Client: The target is the DED domain-containing protein from Mytilus edulis, and the binder is a 64-residue minibinder.
Target sequence: MVDRGTVVDVDNELEAFDVQSIKFLVKNFIHHVQLKKCLSLLDVFTALEVVKHITENNWKEFLSECLFMIGKRNIIHILGLNSSEIEERIQRKEGFLIPFRTALYNIAEDLDSTEIEKLKQEAINMVPNIIPALRKVTSMYDFLDILEKRLLISHHSSDIFLVMLERINRSDLGIFIRDFSGKSLSFI
Starting binder sequence: SPLDLIDDDVDGYEPEDFSDEELQLRAIMNQVIAANAKAKGDTALERASAHRAGIILSELASRQ

Here is the predicted structure of the unmutated complex.
């Protein structure tokens, strides 16, 4: 069983935006409807436990990896772990998070609101019938969600998104997702 | 247009997560993107979207 008290202690060190970032990182593990209902870190980890994605034996390592990825390394000690151990596991490809997910997160965090609007315009220029879906989009997390749900990007290929990034003069961000351009992911 | 039927309120992120109908619509969309890109001489987008359509159609074929 996940220790609720410890999860709440971590949540108290987080801001609301940090929880949204964690939700983005873990969204493939939780059904869309259930994920939308999650407001706190405890909600997210309860949902992950219900679907058996985390257990009593691994939830601390999972949360530590989330904290590492969102730049909250100073909080990892609450879980009795250190960031060096988490970093080494990621480097050995033994992490819990999906690498494609973390790549999209890194790109999203390096784009500002002006650049998000430029990306929306590029999507409008390229993709038929996408305007209604994009009207309510104000964040990169929401923008990427639309691209994924339209199967314009996935771990098999993100080349359409690379073209969009190039068109807004952010081909520099391609470093994060270049390995997913027509390549099958292997976790072995 | 069949592309008006695309429902963005879905729970999928990878081709394997979608129904046959949802996959067909998204394959058509990527083929249209590729065709429009070809007409403009936009080789990078044409290749990228044609490859996406191929991935989606491969998933459909695997379900036979």
């Amino acid at each position: 069983m996940v220790d609720r008290g410890t999860v709440v202690d971590v949540d108290n060190e987080l801001e609301a935006f940090d929880v949204q970032s964690i939700k983005f990182l873990v969204k493939n593990f939780i059904h869309h409807v259930q994920l939308k209902k999650c407001l706190s870190l405890l909600d997210v980890f309860t949902a992950l436990e219900v679907v058996k994605h985390i257990t009593e034996n691994n939830w601390k390592e999972f949360l530590s990896e989330c904290l590492f990825m969102i730049g909250k390394r100073n909080i990892i000690h609450i879980l009795g772990l250190n960031s060096s151990e988490i970093e080494e596991r990621i480097q050995r490809k033994e992490g819990f998070l999906i690498p494609f997910r973390t790549a999209l997160y890194n790109i999203a965090e390096d784009l500002d609101s002006t650049e998000i609007e430029k990306l929306k315009q590029e999507a409008i220029n390229m993709v038929p019938n996408i305007i209604p879906a994009l009207r309510k989009v104000t964040s990169m997390y929401d923008f990427l969600d639309i691209l994924e749900k339209r199967l314009l990007i996935s771990h098999h290929s993100s080349d359409i998104f690379l073209v969009m990034l190039e068109r807004i003069n952010r081909s520099d961000l391609g470093i994060f997702i270049r390995d997913f351009s027509g390549k099958s992911l292997s976790f072995i | 247009s069949p592309l008006d039927l695309i429902d963005d309120d879905v729970d999928g992120y990878e081709p394997e997560d979608f129904s046959d109908e949802e996959l067909q619509l998204r394959a058509i969309m990527n083929q249209v993107i590729a065709a429009n890109a070809k007409a403009k001489g936009d080789t990078a987008l044409e290749r990228a979207s044609a490859h996406r359509a191929g991935i989606i159609l491969s998933e459909l074929a695997s379900r036979q």
Every structure and every binding outcome discussed here is computed; none is measured.

The first candidate puts arginine in place of Tyr13 and aspartate in place of Arg26. Tyr13, in a binder loop, lies against the target's Lys27, Asn28 and Glu148. Arg26, in the binder's first helix, hydrogen-bonds through its side chain to the backbone of the target's Lys149 and rests against Arg150 and Leu151. What happens?

Consultant: Predicted binding is sharply reduced, and the template stays as it is. The model no longer places the binder dependably, so no new contacts can be read. Losing Arg26's hydrogen bond may contribute, since aspartate is shorter and carries the opposite charge, but the two mutations are not separated here.

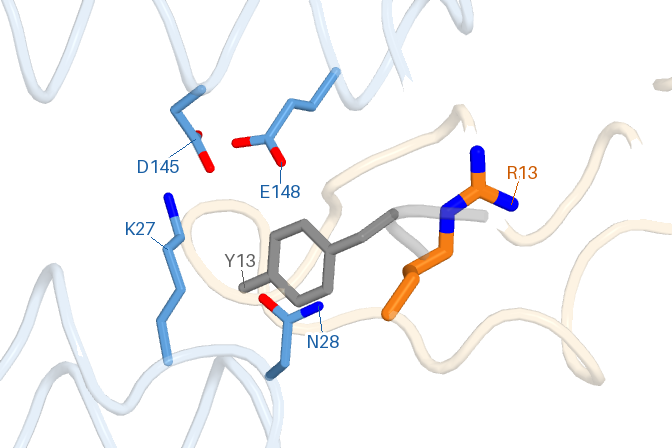
Arginine in place of Tyr13, laid onto the earlier design's pose near the target's Lys27, Asn28, Asp145 and Glu148, with the old side chain gray, the new one orange and the target blue. The close-ups each come from a single predicted structure, whose polar contacts are dashed; the discussion ignores those that don't recur across predictions.

Client: Next is leucine in place of Ile56, in the binder's second helix. The isoleucine rests against the target's Leu151. Does the change of shape matter?

Consultant: Predicted binding is essentially unchanged, so the template keeps Ile56. The leucine still meets the target's Leu151, probably because the two side chains are equally nonpolar and alike in size. Elsewhere, the binder's Pro15 comes to lie against the target's His156, and Glu16 gains a hydrogen bond to that histidine.

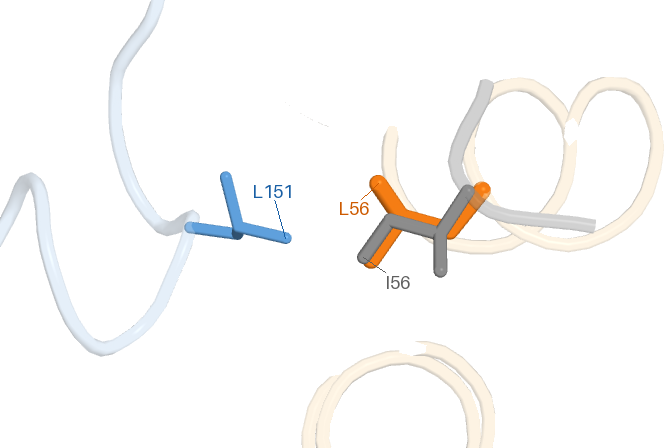
Leucine in place of Ile56, beside the target's Leu151.

Client: The following candidate has methionine in place of Ile33 and leucine in place of Ile55. Ile33, in the first helix, touches the target's Val127 and Pro128. Ile55, in the second, touches the target's His156.

Consultant: This one is predicted to bind better, and both mutations enter the template. Met33 now reaches the target's Met126, Val127, Pro128, Leu152 and Ile160, while Leu55 makes only light contact with His156 and Ser157. The binder's Arg52 also settles against the target's Leu151. A longer nonpolar side chain at 33 plausibly covers more of this nonpolar surface, though the candidate does not isolate it from the mutation at 55.

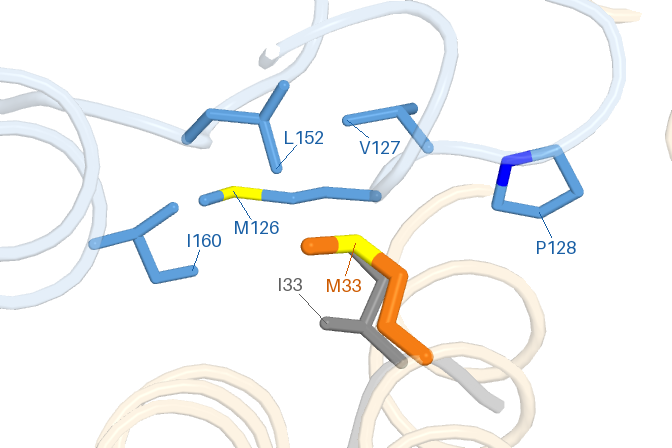
Methionine in place of Ile33, with the target's Met126, Val127, Pro128, Leu152 and Ile160.

Client: Three mutations come next: methionine in place of Leu3, methionine in place of Leu45 and valine in place of Ala48. Leu3, in a loop, lies against the target's Pro128 and Asn129. In the second helix, Leu45 meets the target's Met126, and Ala48 meets Asp159 and Ile160.

Consultant: Computed binding goes down by a large margin, and none of the three is kept. Yet the contacts hold or grow. Met3 keeps Pro128 and Asn129, Met45 adds the target's Ile160 and Val163 to Met126, and Val48 adds Val163 to its earlier partners. The contacts therefore don't explain the drop, and no single mutation can be blamed.

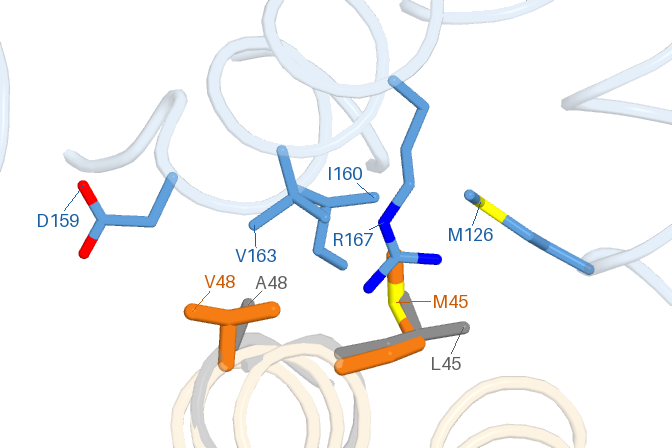
Methionine in place of Leu45 and valine in place of Ala48, near the target's Met126, Asp159, Ile160, Val163 and Arg167.

Client: What about alanine in place of Glu16 together with glutamate in place of Asp42? Both sit in loops. Glu16 only grazes the target's His156, whereas Asp42 forms a salt bridge with the target's Arg167.

Consultant: Neither gain nor loss is predicted, and the template stands. Ala16 has no lasting contact with the target, while Glu42 keeps the salt bridge to Arg167. The likely reason is that glutamate carries the same negative charge as aspartate.

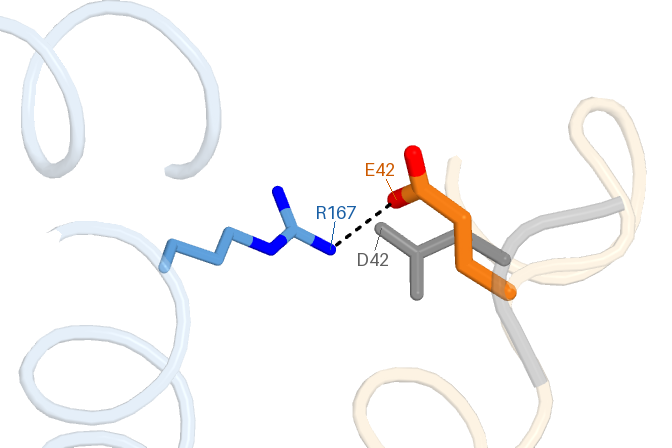
Glutamate in place of Asp42, facing the target's Arg167.

Client: Now arginine in place of Leu3, with tryptophan in place of Met33. Leu3 rests against the target's Pro128 and Asn129. Met33 spans the target's Met126, Val127, Pro128, Leu152 and Ile160.

Consultant: The candidate is predicted to bind far worse, so the template keeps Leu3 and Met33. The model again gives no reliable placement, which leaves no new contacts to describe. Arginine brings charge to a nonpolar contact, and tryptophan is much bulkier than methionine; either could hurt, but they are tested only as a pair.

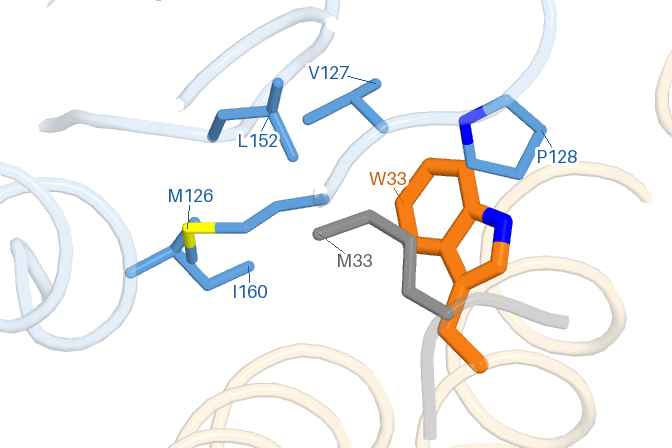
Tryptophan in place of Met33, with the target's Met126, Val127, Pro128, Leu152 and Ile160.

Client: Consider a single mutation, valine in place of Lys40 in the first helix. The lysine makes only slight contact with the target's Asn125.

Consultant: Predicted binding holds level, and Lys40 remains in the template. Val40 has no steady contact with the target. Probably little changes because the lysine has so little contact to lose.

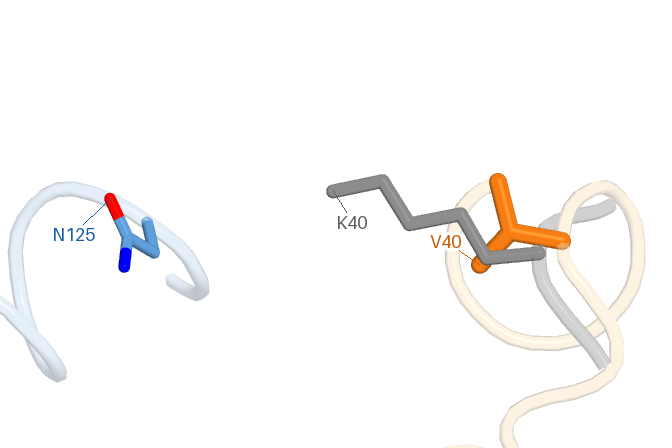
Valine in place of Lys40, near the target's Asn125.

Client: Then glutamine in place of Met29, also in the first helix. The methionine lies against the target's Val127, Pro128, Arg150 and Leu152. Can a polar side chain serve there?

Consultant: It is predicted to do about as well as the methionine, so the template does not change. Gln29 stays against Val127, Pro128 and Arg150 but gives up Leu152. Its side chain also hydrogen-bonds to Arg150, both to the backbone and to the side chain. Those polar contacts may offset the lost nonpolar one.

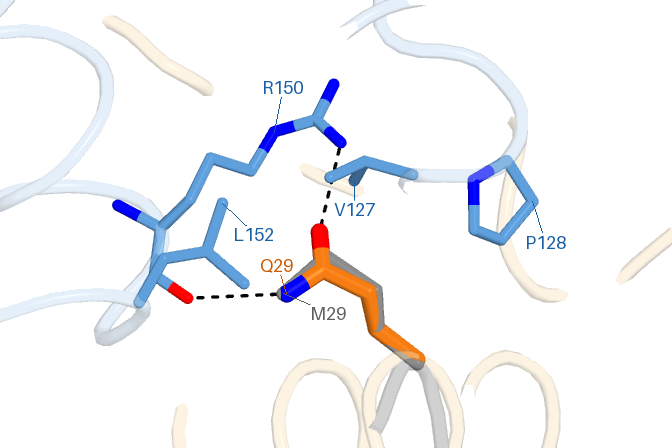
Glutamine in place of Met29, with the target's Val127, Pro128, Arg150 and Leu152.

Client: Two loop mutations follow: serine in place of Asp9 and asparagine in place of Glu14. Asp9 hydrogen-bonds to the target's His32, rests against it, and forms a salt bridge with Lys36. Glu14 hydrogen-bonds to the target's Ser154 and to the backbone of His155, and lies against His155.

Consultant: Overall, predicted binding is unchanged, and neither mutation is adopted. Ser9 merely skims the target's His32 and Lys149, so the salt bridge is gone. Asn14 stays against His155 and hydrogen-bonds to its side chain, but loses Ser154. The binder's Leu55 now rests against the target's His156, while Val10 gives up its packing with Lys149. Asparagine is still polar, which may be why part of the bonding at 14 survives.

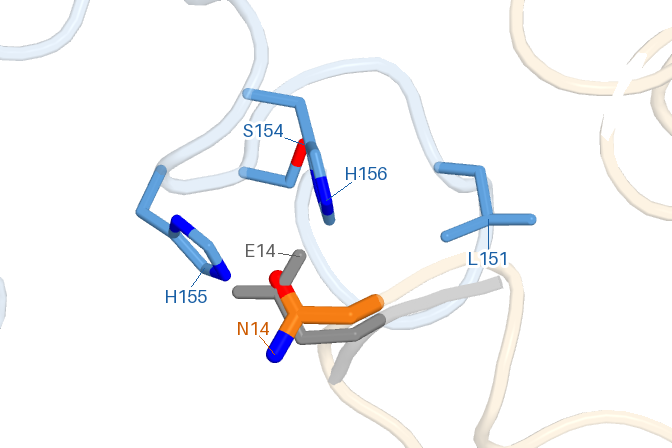
Asparagine in place of Glu14, among the target's Leu151, Ser154, His155 and His156.

Client: Next, methionine in place of Ser49, in the second helix. The serine has only a light touch on the target's Ile160. Does a larger nonpolar side chain help?

Consultant: No: computed binding drops heavily, and the template keeps Ser49. Met49 does lie firmly against Ile160, and the binder's Arg52 gains contact with the target's Leu152. The contacts alone would suggest a gain, so they don't account for the result. Crowding by the larger side chain is possible, but the contacts don't show it.

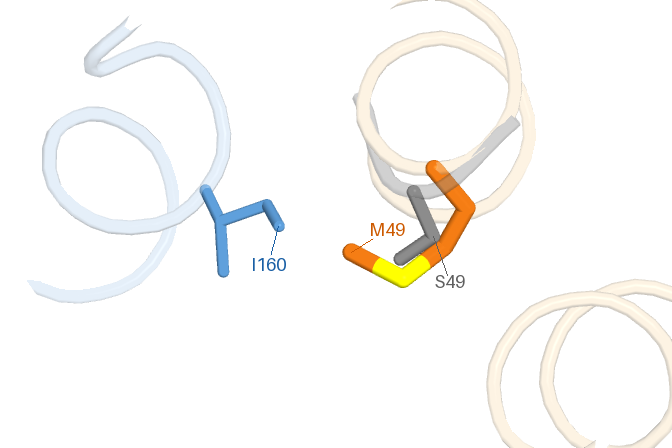
Methionine in place of Ser49, beside the target's Ile160.

Client: The next candidate has phenylalanine in place of Asn30, in the first helix. The asparagine makes faint contact with the target's Arg150, Leu151, Leu152 and Ile160.

Consultant: Predicted binding is improved, and Phe30 joins the template. It sits firmly against the target's Leu151, Leu152 and Ile160. There is a price: the binder's Arg26 loses contact with Arg150, and Arg52 loses both its hydrogen bond to the backbone of Ser157 and its contact with Ile160. The likely gain is that a large nonpolar ring suits these nonpolar neighbors better than a polar amide does.

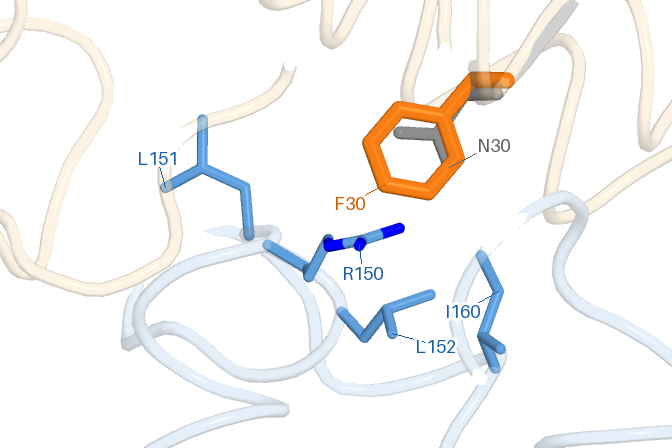
Phenylalanine in place of Asn30, with the target's Arg150, Leu151, Leu152 and Ile160.

Client: Now three together: phenylalanine in place of Leu3, phenylalanine in place of Pro15 and leucine in place of Phe30. Leu3 meets the target's Pro128 and Asn129, Pro15 in its loop meets Leu151 and His156, and Phe30 meets Leu151, Leu152 and Ile160.

Consultant: The combination is predicted to bind worse, and the template is kept. Phe3 retains only Pro128, Phe15 keeps both of its partners, and Leu30 has just weak contact with its three. The binder's Arg26 regains Arg150, and Arg52 gains Leu152 and Ile153, but the bond from Val10's backbone to the target's Lys149 disappears. The thinner contact at 30 may contribute, leucine being smaller than phenylalanine, though the three effects cannot be separated.

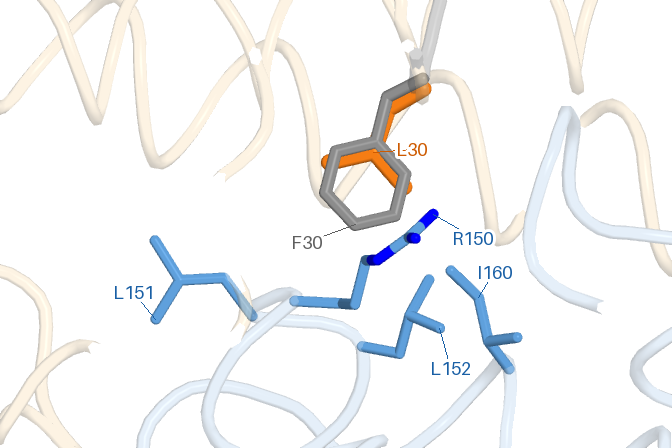
Leucine in place of Phe30, with the target's Arg150, Leu151, Leu152 and Ile160.

Client: Another triple: isoleucine in place of Phe30, glutamine in place of Lys40 and methionine in place of Arg52. Phe30 has the contacts just described, and Lys40 grazes the target's Asn125. Arg52, in the second helix, hydrogen-bonds to Ser154 and to the backbone of Leu151, and rests against Leu151 and Ser157.

Consultant: Here computed binding goes up, and all three mutations are carried forward. Ile30 stays against the target's Leu151 and Leu152, Gln40 has no steady contact, and Met52 lies against Ser154 and Ile160. In the loops, the binder's Asp8 trades Ala133 for Ile146, Asp9 hydrogen-bonds to His32, Asp11 rests against His31, and Ile6 loses Arg150. Nonpolar methionine probably suits Ile160, but the mutations share the credit.

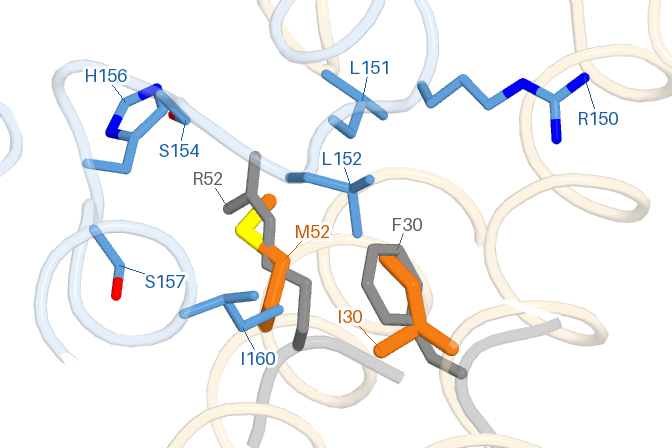
Isoleucine in place of Phe30 and methionine in place of Arg52, near the target's Arg150, Leu151, Leu152, Ser154, His156, Ser157 and Ile160.

Client: What of asparagine in place of Asp11, histidine in place of Ala44 and phenylalanine in place of Leu45? Asp11, in a loop, hydrogen-bonds to the target's His31 and to the backbone of His32, and lies against both. In the second helix, Ala44 faintly meets Val163 and Arg167, and Leu45 meets Met126 and Val163.

Consultant: Predicted binding stays about where it was, so the template is retained. Asn11 still lies against both histidines and bonds to the backbone of His32; it gains a bond to His32's side chain but loses the one to His31. His44 rests against Val163, and Phe45 adds Ile160 to its partners. The binder's Tyr13 loses Lys149, and Met33 loses Met126. Asparagine can still hydrogen-bond without aspartate's charge, which may explain why position 11 tolerates it here.

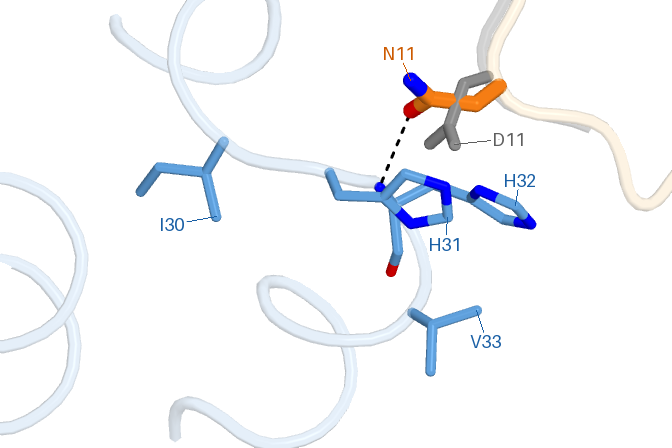
Asparagine in place of Asp11, with the target's Ile30, His31, His32 and Val33.

Client: Arginine in place of Tyr13 returns, now with phenylalanine in place of Leu45. Tyr13 currently lies against the target's Lys27, Asn28, Glu148 and Lys149, and Leu45 against Met126 and Val163.

Consultant: This time there is no clear change in predicted binding, and neither mutation is taken up. Arg13 keeps Lys27, Asn28 and Glu148 and hydrogen-bonds to Asn28, though it sits near the like-charged Arg101 of the target. Phe45 again adds Ile160. The binder's Ile6 gains Arg150 and Asp8's backbone bonds to Lys149, while Arg26 loses Arg150, Met29 loses Leu152 and Met33 loses Met126. The new bond to Asn28 may offset the lost aromatic contact.

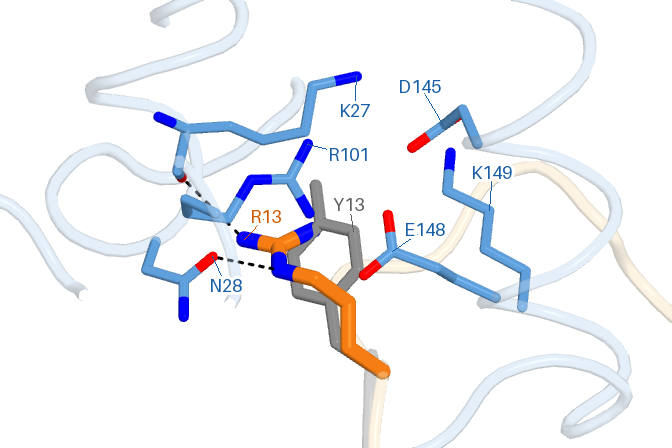
Arginine in place of Tyr13, among the target's Lys27, Asn28, Arg101, Asp145, Glu148 and Lys149.

Client: And arginine in place of Asp11, with isoleucine in place of Ala48? Asp11 has its bonds to the target's His31 and the backbone of His32, plus contact with both. Ala48 rests against Asp159 and Ile160.

Consultant: The pair is predicted to bind worse, and the template stays put. Arg11 touches only His31, without a hydrogen bond, while Ile48 keeps Ala48's partners. The binder's Asp8 gains contact with Arg150, but Asp9 loses its bond to His32, Val10's backbone its bond to Lys149, and Tyr13 its contact with Asn28. Reversing the charge at 11 may disrupt this loop's polar contacts, though the mutation at 48 could also matter.

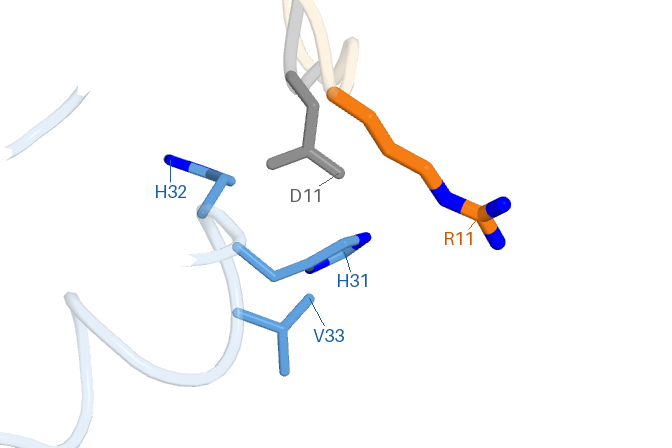
Arginine in place of Asp11, with the target's His31, His32 and Val33.

Client: Which design is best overall, and how does it differ from the start?

Consultant: It is the template that entered the last comparison, predicted to bind far better than the start. It carries isoleucine at 30, methionine at 33, glutamine at 40, methionine at 52 and leucine at 55.
Final binder sequence: SPLDLIDDDVDGYEPEDFSDEELQLRAIMIQVMAANAKAQGDTALERASAHMAGLILSELASRQ

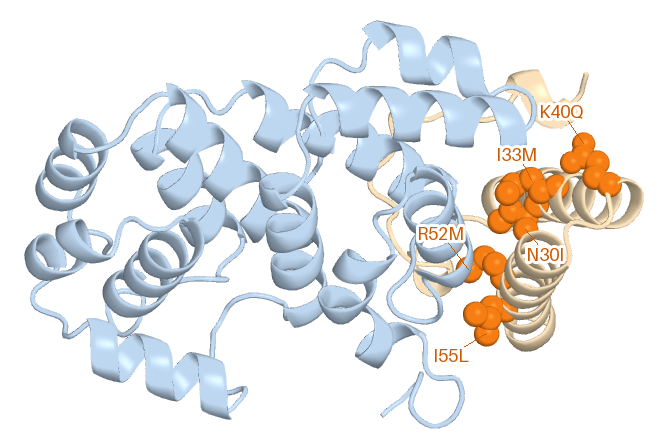
The whole final complex, with the target pale blue, the binder pale orange and the side chains that differ from the start shown as orange spheres.

Client: So what does this target want from a binder?

Consultant: The predictions favor a nonpolar center on the two helices. Position 33 favors a long, flexible methionine against the target's Met126 to Pro128, Leu152 and Ile160. Position 30 favors a nonpolar side chain against Leu151 and Leu152; phenylalanine in place of asparagine is the clearest single gain. Methionine at 52 fits the same pattern, though it is tested only in company. Position 29 accepts methionine or glutamine, and 56 accepts isoleucine or leucine.

Around that center, the predictions favor polar and charged partners. An acidic residue at 42 pairs with the target's Arg167, aspartate or asparagine at 11 bonds with the His31 and His32 region, and Arg26 reaches the backbone of Lys149. Positions 9 and 14 look more forgiving.

As for what to avoid, the firmest warning is methionine at 49, which is harmful on its own; small serine is favored there. Larger residues at 48 appear only in losing combinations, as does every replacement of Leu3, so keeping Ala48 and Leu3 is the cautious choice. The same caution applies to aspartate at 26, tryptophan at 33 and arginine at 11. More contact does not guarantee better predicted binding.